# Tuning an antibody against ThiS, side chain by side chain

A glutamate sits in a loop of the thiamine biosynthesis protein ThiS from Gemmatimonadaceae, between strands bearing phenylalanine and arginines. It marks the site where both chains of an antibody Fv meet this target.

Target sequence: MSHADIRVFVNERGVSVPAGSTALAAVRALFPEDADGIEAGRLRLTDSRGLPTAADTPVSGGAIFRVVTARERLEDASA

Starting design: VH: QVQLVQSGAEVKKPGSSVKVSCKASGGSFSDFFMHWVRQAPGQGLEWIGRIVPLIGITNYNQKFKGRATITADKSTSTAYMELSSLRSEDTAVYYCARVGDYGPASFAYWGQGTLVTVSS VL: QIQLTQSPSSLSASVGDRVTITCSASSSEGPLYWYQQKPGKAPKAWIYYTDKLESGVPSRFSGSGSGTDYTLTISSLQPEDFATYYCQQQYGYVRTFGGGTKVEIK

This is the structural model for those sequences.
Amino acid sequence: MSHADIRVFVNERGVSVPAGSTALAAVRALFPEDADGIEAGRLRLTDSRGLPTAADTPVSGGAIFRVVTARERLEDASA
Amino acid sequence: QVQLVQSGAEVKKPGSSVKVSCKASGGSFSDFFMHWVRQAPGQGLEWIGRIVPLIGITNYNQKFKGRATITADKSTSTAYMELSSLRSEDTAVYYCARVGDYGPASFAYWGQGTLVTVSS
Amino acid sequence: QIQLTQSPSSLSASVGDRVTITCSASSSEGPLYWYQQKPGKAPKAWIYYTDKLESGVPSRFSGSGSGTDYTLTISSLQPEDFATYYCQQQYGYVRTFGGGTKVEIK
């Protein structure tokens, strides 16, 4: 079907991915090194609000994802 | 090469409105978010808001909500920022800014800036 | 809303000096960027993800961060480094700039 692809955004850049793709697949389509970083735990994924998003989250059209640094673990007295 | 070219300087009276344009060239317009940032004379940078041109979603710094309106025209690859109810404190250089083509979401492309002077 | 406090607001230093400027954020959750701005010019992206240099940035620049405290360091100040440096934190759709640090030649 010609509409099997959907448009999503990673770090404010649009990308088309097949329907059924994961958030990590969308990252990999634009930024393969960042996708490696997410898998290695050096980077992490959030949604448009900044809330944590699992790498295997299925995407929907217009979804906005952000690749960010993994949280630093200081003496987490505040967490 | 991506270029962001802004409209010319403006002199406005308090209580009026200003609309600054930012025309993008050298790349896709709809696929990138456009941000607006201002800088009062001798002061720091202040984020105003942004638009997702492909889908028309906008978000604003709460300080400007109700006064700032950001729009985009995909057919002309132009973003706009309108600020209403102008005060002398709104005197600033207004910039449009966009992420780079790759990598992090830092602002790699900036317009040349538009000086808006609000004087009574 | 994210708050960023930069210090100092300005400093004077000589060519060859080591310069450190700081950015204290109200949250450690978002990416931290640095920008360099020279008078009359738009800012330039300078450091991303706390410690990674943008393309073309000289290796005398470095960034670091721990918890909510971030630094930009110039190991040996050069004449072309006199500028104002801004930190910026991204959280969700929000971008917040620090107040800036102006680096001047003594």

All structures and effects on binding here come from computer prediction, not measurement. Numbering runs sequentially along each chain rather than following an antibody scheme. Each round is compared with the reference, the best design so far.

## Round 1: aspartate in place of light-chain Tyr93

From what the model says, aspartate in place of Tyr93 in CDR-L3 likely enhances binding greatly. The tyrosine offers a backbone hydrogen bond to target Ser48, whereas aspartate forms a salt bridge with target Arg66. That arginine also stops crowding the like-charged heavy-chain Arg50, so better charge matching probably explains the gain. This variant becomes the reference.

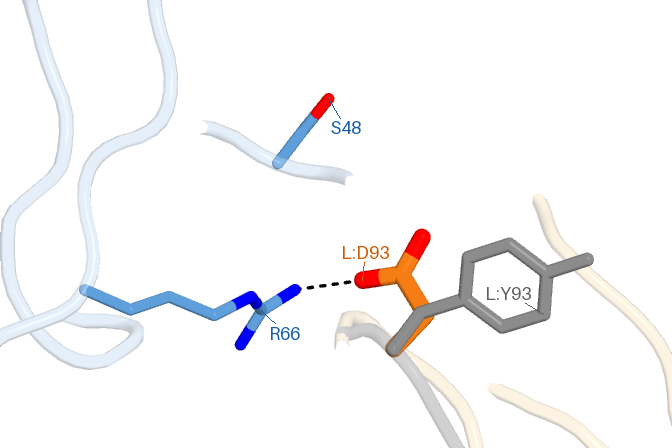
Light-chain Tyr93 (gray) and its replacement aspartate (orange), with target Ser48 and Arg66 (blue). Dashes in these pictures mark polar contacts in a single prediction; some don't hold up in repeat predictions, and the text doesn't count them.

## Round 2: aspartate in place of heavy-chain Ile57

Aspartate in place of Ile57 in CDR-H2 has a favorable predicted effect on binding. Isoleucine has no lasting target contact, and aspartate only grazes target Ile64, while light-chain Asp93 settles against target Ser48. These small shifts do not clearly explain the improvement. The substitution is carried forward.

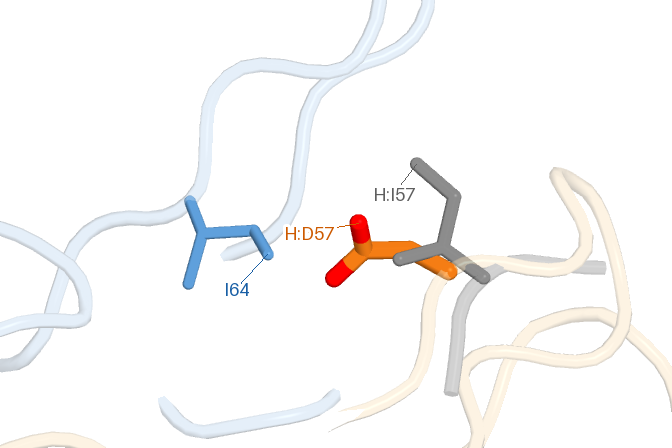
Aspartate in place of heavy-chain Ile57, with target Ile64.

## Round 3: aspartate in place of heavy-chain Gly56

When aspartate is modeled in place of Gly56 in CDR-H2, the complex is essentially unaffected. Neither residue steadily touches the target, so the added charge apparently finds no partner. The reference stands.

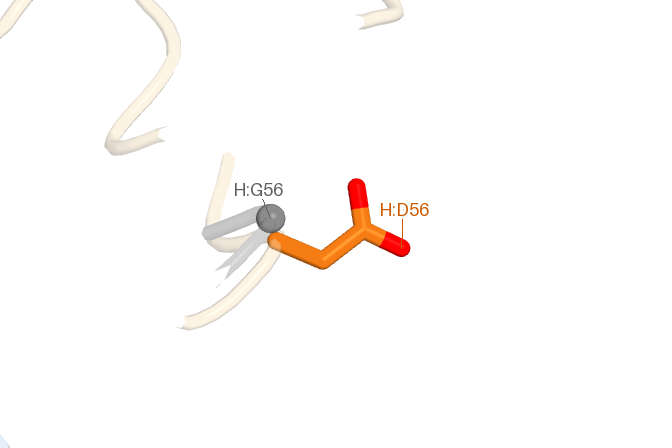
Aspartate in place of heavy-chain Gly56, with no target residue near enough to draw.

## Round 4: asparagine in place of heavy-chain Phe33

The model suggests that asparagine in place of Phe33 in CDR-H1 sharply diminishes binding. Phenylalanine rests against target Phe9, Glu12 and Ile64, and its backbone hydrogen-bonds to that of Glu12. A small polar side chain probably cannot replace this broad ring, though the variant's placement is too uncertain to describe new contacts. Phenylalanine stays.

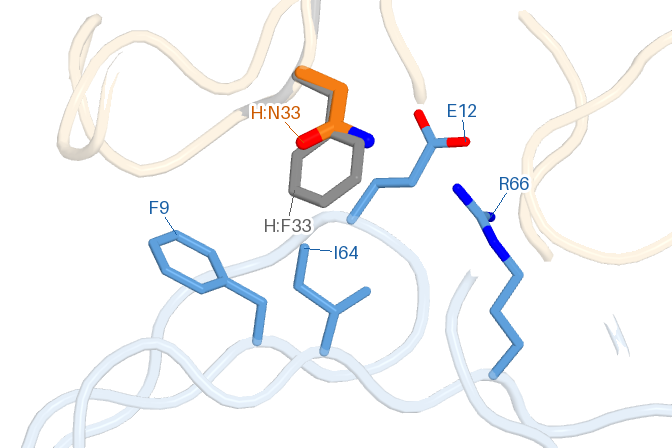
Asparagine in place of heavy-chain Phe33, with target Phe9, Glu12, Ile64 and Arg66.

## Round 5: leucine and valine in place of heavy-chain Tyr102 and Gly103

Leucine in place of Tyr102 with valine in place of Gly103, both in CDR-H3, is computed to be roughly neutral. Both positions lose backbone hydrogen bonds to target Arg13, as do heavy-chain Gly100 and Pro104. However, heavy-chain Asp101 gains such a bond, and Pro104 takes over the tyrosine's contact with target Phe31. The loop seems to compensate, and the reference is unchanged.

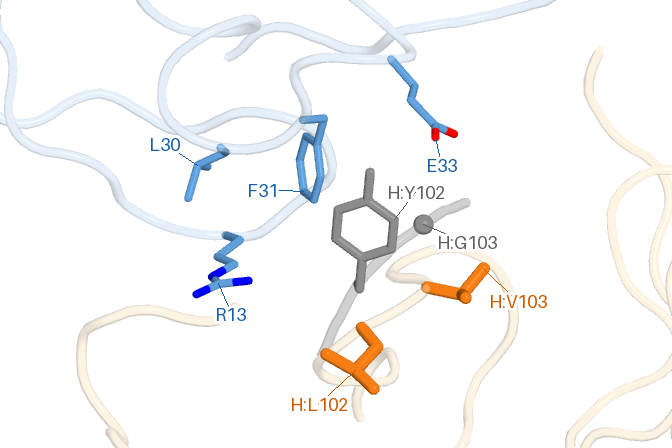
Leucine and valine at heavy-chain positions 102 and 103, with target Arg13, Leu30, Phe31 and Glu33.

## Round 6: tyrosine in place of light-chain Gln90

With tyrosine in place of Gln90 in CDR-L3, the modeled complex is destabilized. Glutamine only brushes target Arg66, while tyrosine presses against it. Heavy-chain Arg50 again lies near that arginine, and heavy-chain His35 and Val99 lose packing with target Glu12 and Arg13, respectively. The added contact may cost more than it brings, and glutamine is retained.

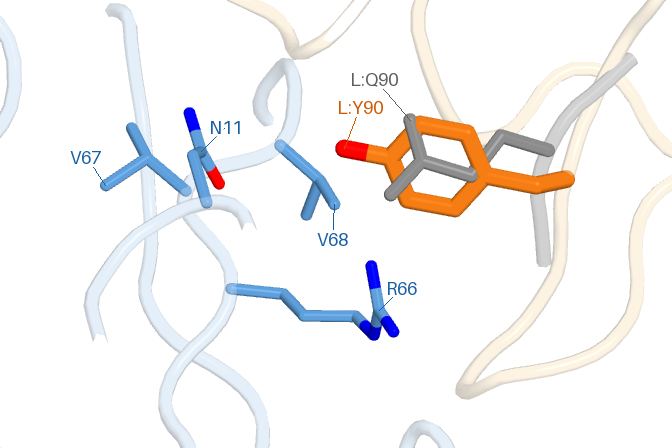
Tyrosine in place of light-chain Gln90, with target Asn11, Arg66, Val67 and Val68.

## Round 7: phenylalanine in place of heavy-chain Leu54

By the model's account, phenylalanine in place of Leu54 in CDR-H2 likely has little effect on binding. Both side chains lie against target Arg7 and Phe9, suggesting that either hydrophobic shape serves. The reference keeps leucine.

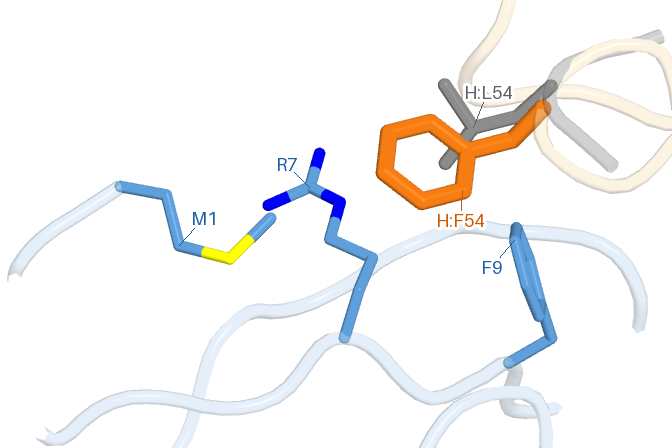
Phenylalanine in place of heavy-chain Leu54, with target Met1, Arg7 and Phe9.

## Round 8: serine in place of light-chain Arg95

For serine in place of Arg95 in CDR-L3, the predicted effect is about neutral. Arginine forms a salt bridge with target Glu12 but also sits near the positive target Arg66. Serine does neither, so lost attraction and relieved repulsion may cancel, perhaps helped by a new salt bridge between light-chain Glu29 and target Arg44. The reference stands.

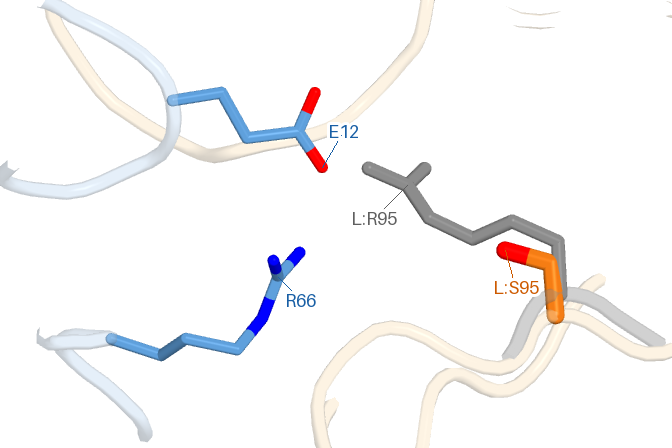
Serine in place of light-chain Arg95, with target Glu12 and Arg66.

## Round 9: tryptophan in place of light-chain Gly92

When tryptophan is modeled in place of Gly92 in CDR-L3, the complex is strongly destabilized. Tryptophan keeps glycine's backbone hydrogen bond to target Arg66 and adds contact with target Ser48 and Arg49. Its light-chain neighbors Tyr91 and Asp93, however, lose their packing against target Gly50 and Ser48. The bulky ring plausibly displaces them, and glycine stays.

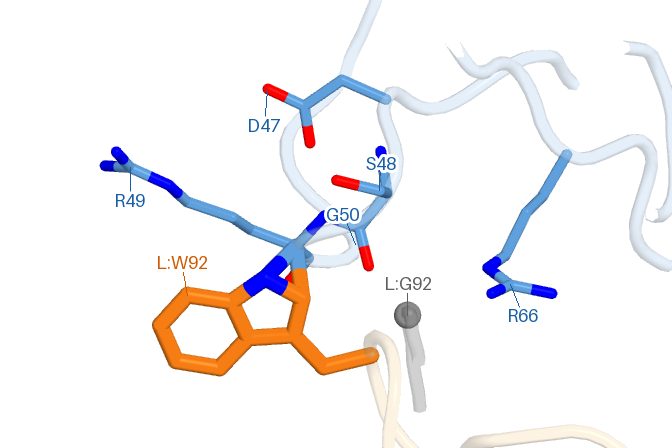
Tryptophan in place of light-chain Gly92, with target Asp47, Ser48, Arg49, Gly50 and Arg66.

## Round 10: alanine in place of heavy-chain Phe32

According to the model, alanine in place of Phe32 in CDR-H1 likely diminishes binding. Phenylalanine leans on target Arg13, whereas alanine merely skims target Glu12. Aromatic rings pair well with arginine's flat face, and a methyl group is probably too short to substitute. The reference keeps phenylalanine.

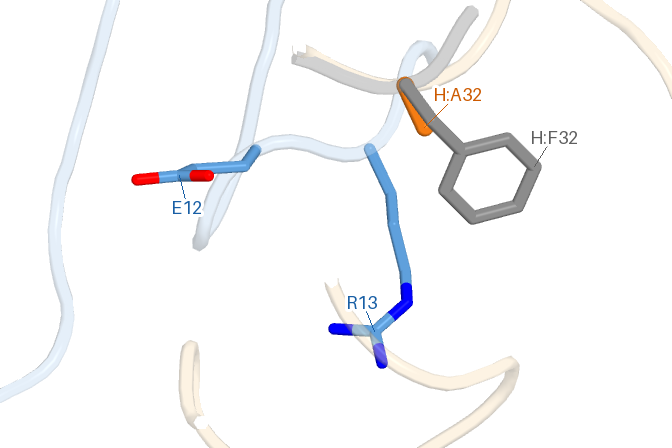
Alanine in place of heavy-chain Phe32, with target Glu12 and Arg13.

## Round 11: glutamine in place of heavy-chain Tyr102

Glutamine in place of Tyr102 in CDR-H3 is close to neutral for predicted binding. The backbone hydrogen bond to target Arg13 survives, while contact with target Phe31 disappears. As with leucine earlier, the ring appears dispensable. The reference is unchanged.

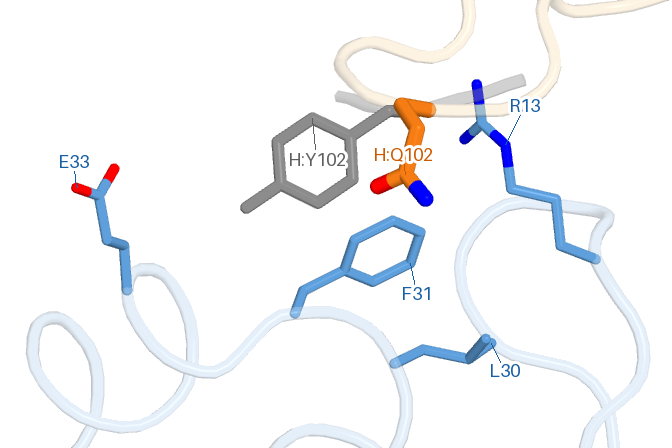
Glutamine in place of heavy-chain Tyr102, with target Arg13, Leu30, Phe31 and Glu33.

## Round 12: lysine and glutamine in place of heavy-chain Ile55 and Gly100

With lysine in place of Ile55 in CDR-H2 and glutamine in place of Gly100 in CDR-H3, the modeled complex is greatly destabilized. Isoleucine lies against target Phe9, while lysine scarcely reaches target Gly61 and Gly62. Glutamine loses glycine's backbone hydrogen bond to target Arg13, and neighboring contacts rearrange. Lost hydrophobic packing, an altered loop or both could be responsible. Neither substitution is kept.

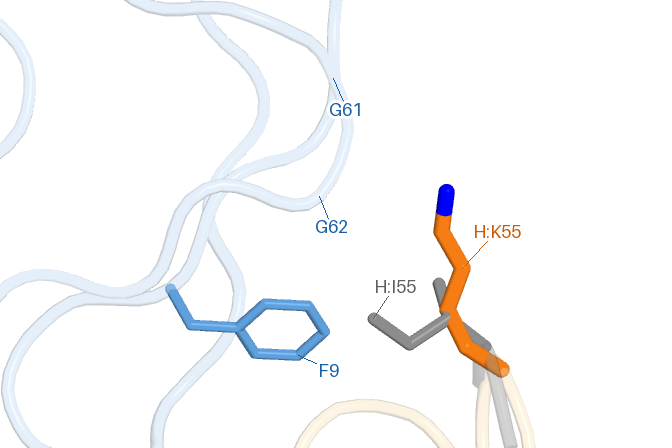
Lysine in place of heavy-chain Ile55, with target Phe9, Gly61 and Gly62.

## Round 13: aspartate in place of light-chain Glu29

The model indicates that aspartate in place of Glu29 in CDR-L1 likely leaves binding about the same. Glutamate grazes target Arg44 and Arg71, whereas aspartate nestles against Arg71 and forms a salt bridge. The contacts do not explain why this brings no gain. Glutamate remains.

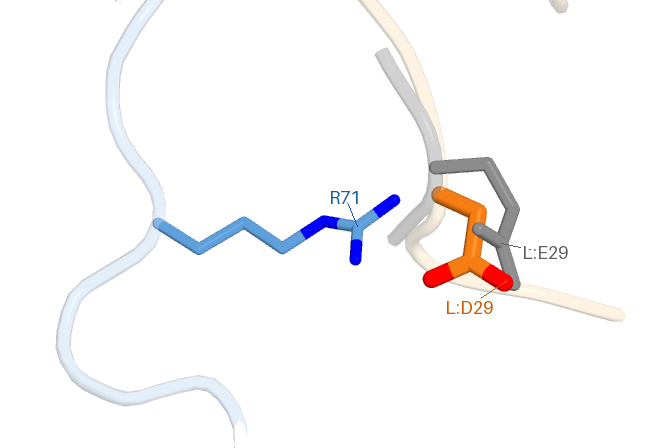
Aspartate in place of light-chain Glu29, with target Arg71.

## Round 14: alanine in place of light-chain Asp93

For alanine in place of Asp93 in CDR-L3, the computed effect on binding is strongly unfavorable. The salt bridge with target Arg66 and backbone hydrogen bond with target Ser48 give way to glancing contacts, and heavy-chain Arg50 again approaches Arg66. Since tyrosine also fares far worse than aspartate, negative charge looks like the important feature. Aspartate stays.

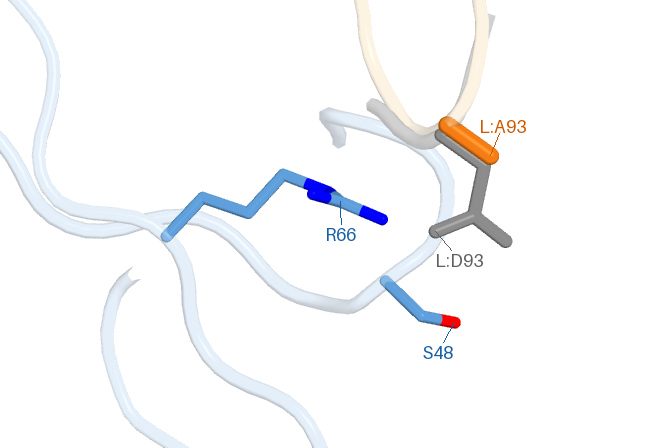
Alanine in place of light-chain Asp93, with target Ser48 and Arg66.

## Round 15: leucine in place of heavy-chain Phe107, aspartate in place of light-chain Pro31

When leucine is modeled in place of Phe107 in CDR-H3 together with aspartate in place of Pro31 in CDR-L1, the complex is stabilized. Neither residue at position 107 steadily touches the target. Aspartate preserves proline's contact with target Val68 and adds packing and hydrogen bonds to target Thr69, reaching both its backbone and side chain. Those bonds offer a plausible explanation, but neither substitution is tested alone. Both are kept.

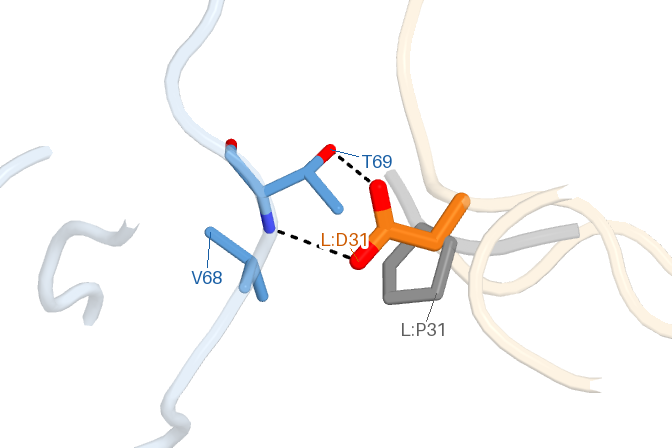
Aspartate in place of light-chain Pro31, with target Val68 and Thr69.

## The resulting design

The best design has aspartates at light-chain positions 31 and 93 and heavy-chain position 57, plus leucine at heavy-chain position 107. It is predicted to bind far better than the start, with a confidently modeled interface.

Final design: VH: QVQLVQSGAEVKKPGSSVKVSCKASGGSFSDFFMHWVRQAPGQGLEWIGRIVPLIGDTNYNQKFKGRATITADKSTSTAYMELSSLRSEDTAVYYCARVGDYGPASLAYWGQGTLVTVSS VL: QIQLTQSPSSLSASVGDRVTITCSASSSEGDLYWYQQKPGKAPKAWIYYTDKLESGVPSRFSGSGSGTDYTLTISSLQPEDFATYYCQQQYGDVRTFGGGTKVEIK

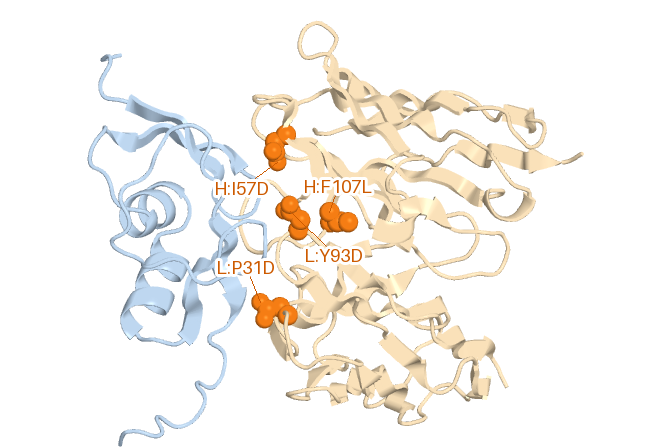
The whole final complex, with the target pale blue, the binder pale orange and side chains that differ from the start as orange spheres.

## What ThiS wants from a binder

The predictions favor a negative side chain at light-chain position 93, facing target Arg66, and aromatic rings at heavy-chain positions 32 and 33, covering target Arg13 and the patch formed by Phe9, Glu12 and Ile64. They also favor heavy-chain Asp57 and, as a pair, light-chain Asp31 with heavy-chain Leu107. Heavy-chain positions 54, 56, 102 and 103 and light-chain positions 29 and 95 tolerate the alternatives tried.

The predictions argue against bulky rings at light-chain positions 90 and 92, and against jointly replacing the hydrophobic heavy-chain Ile55 and compact Gly100 with long polar residues. Heavy-chain Arg50 approaching target Arg66 is a recurring warning sign. On this surface, a new contact seems worth little if it disturbs the packing and charge pairing already in place.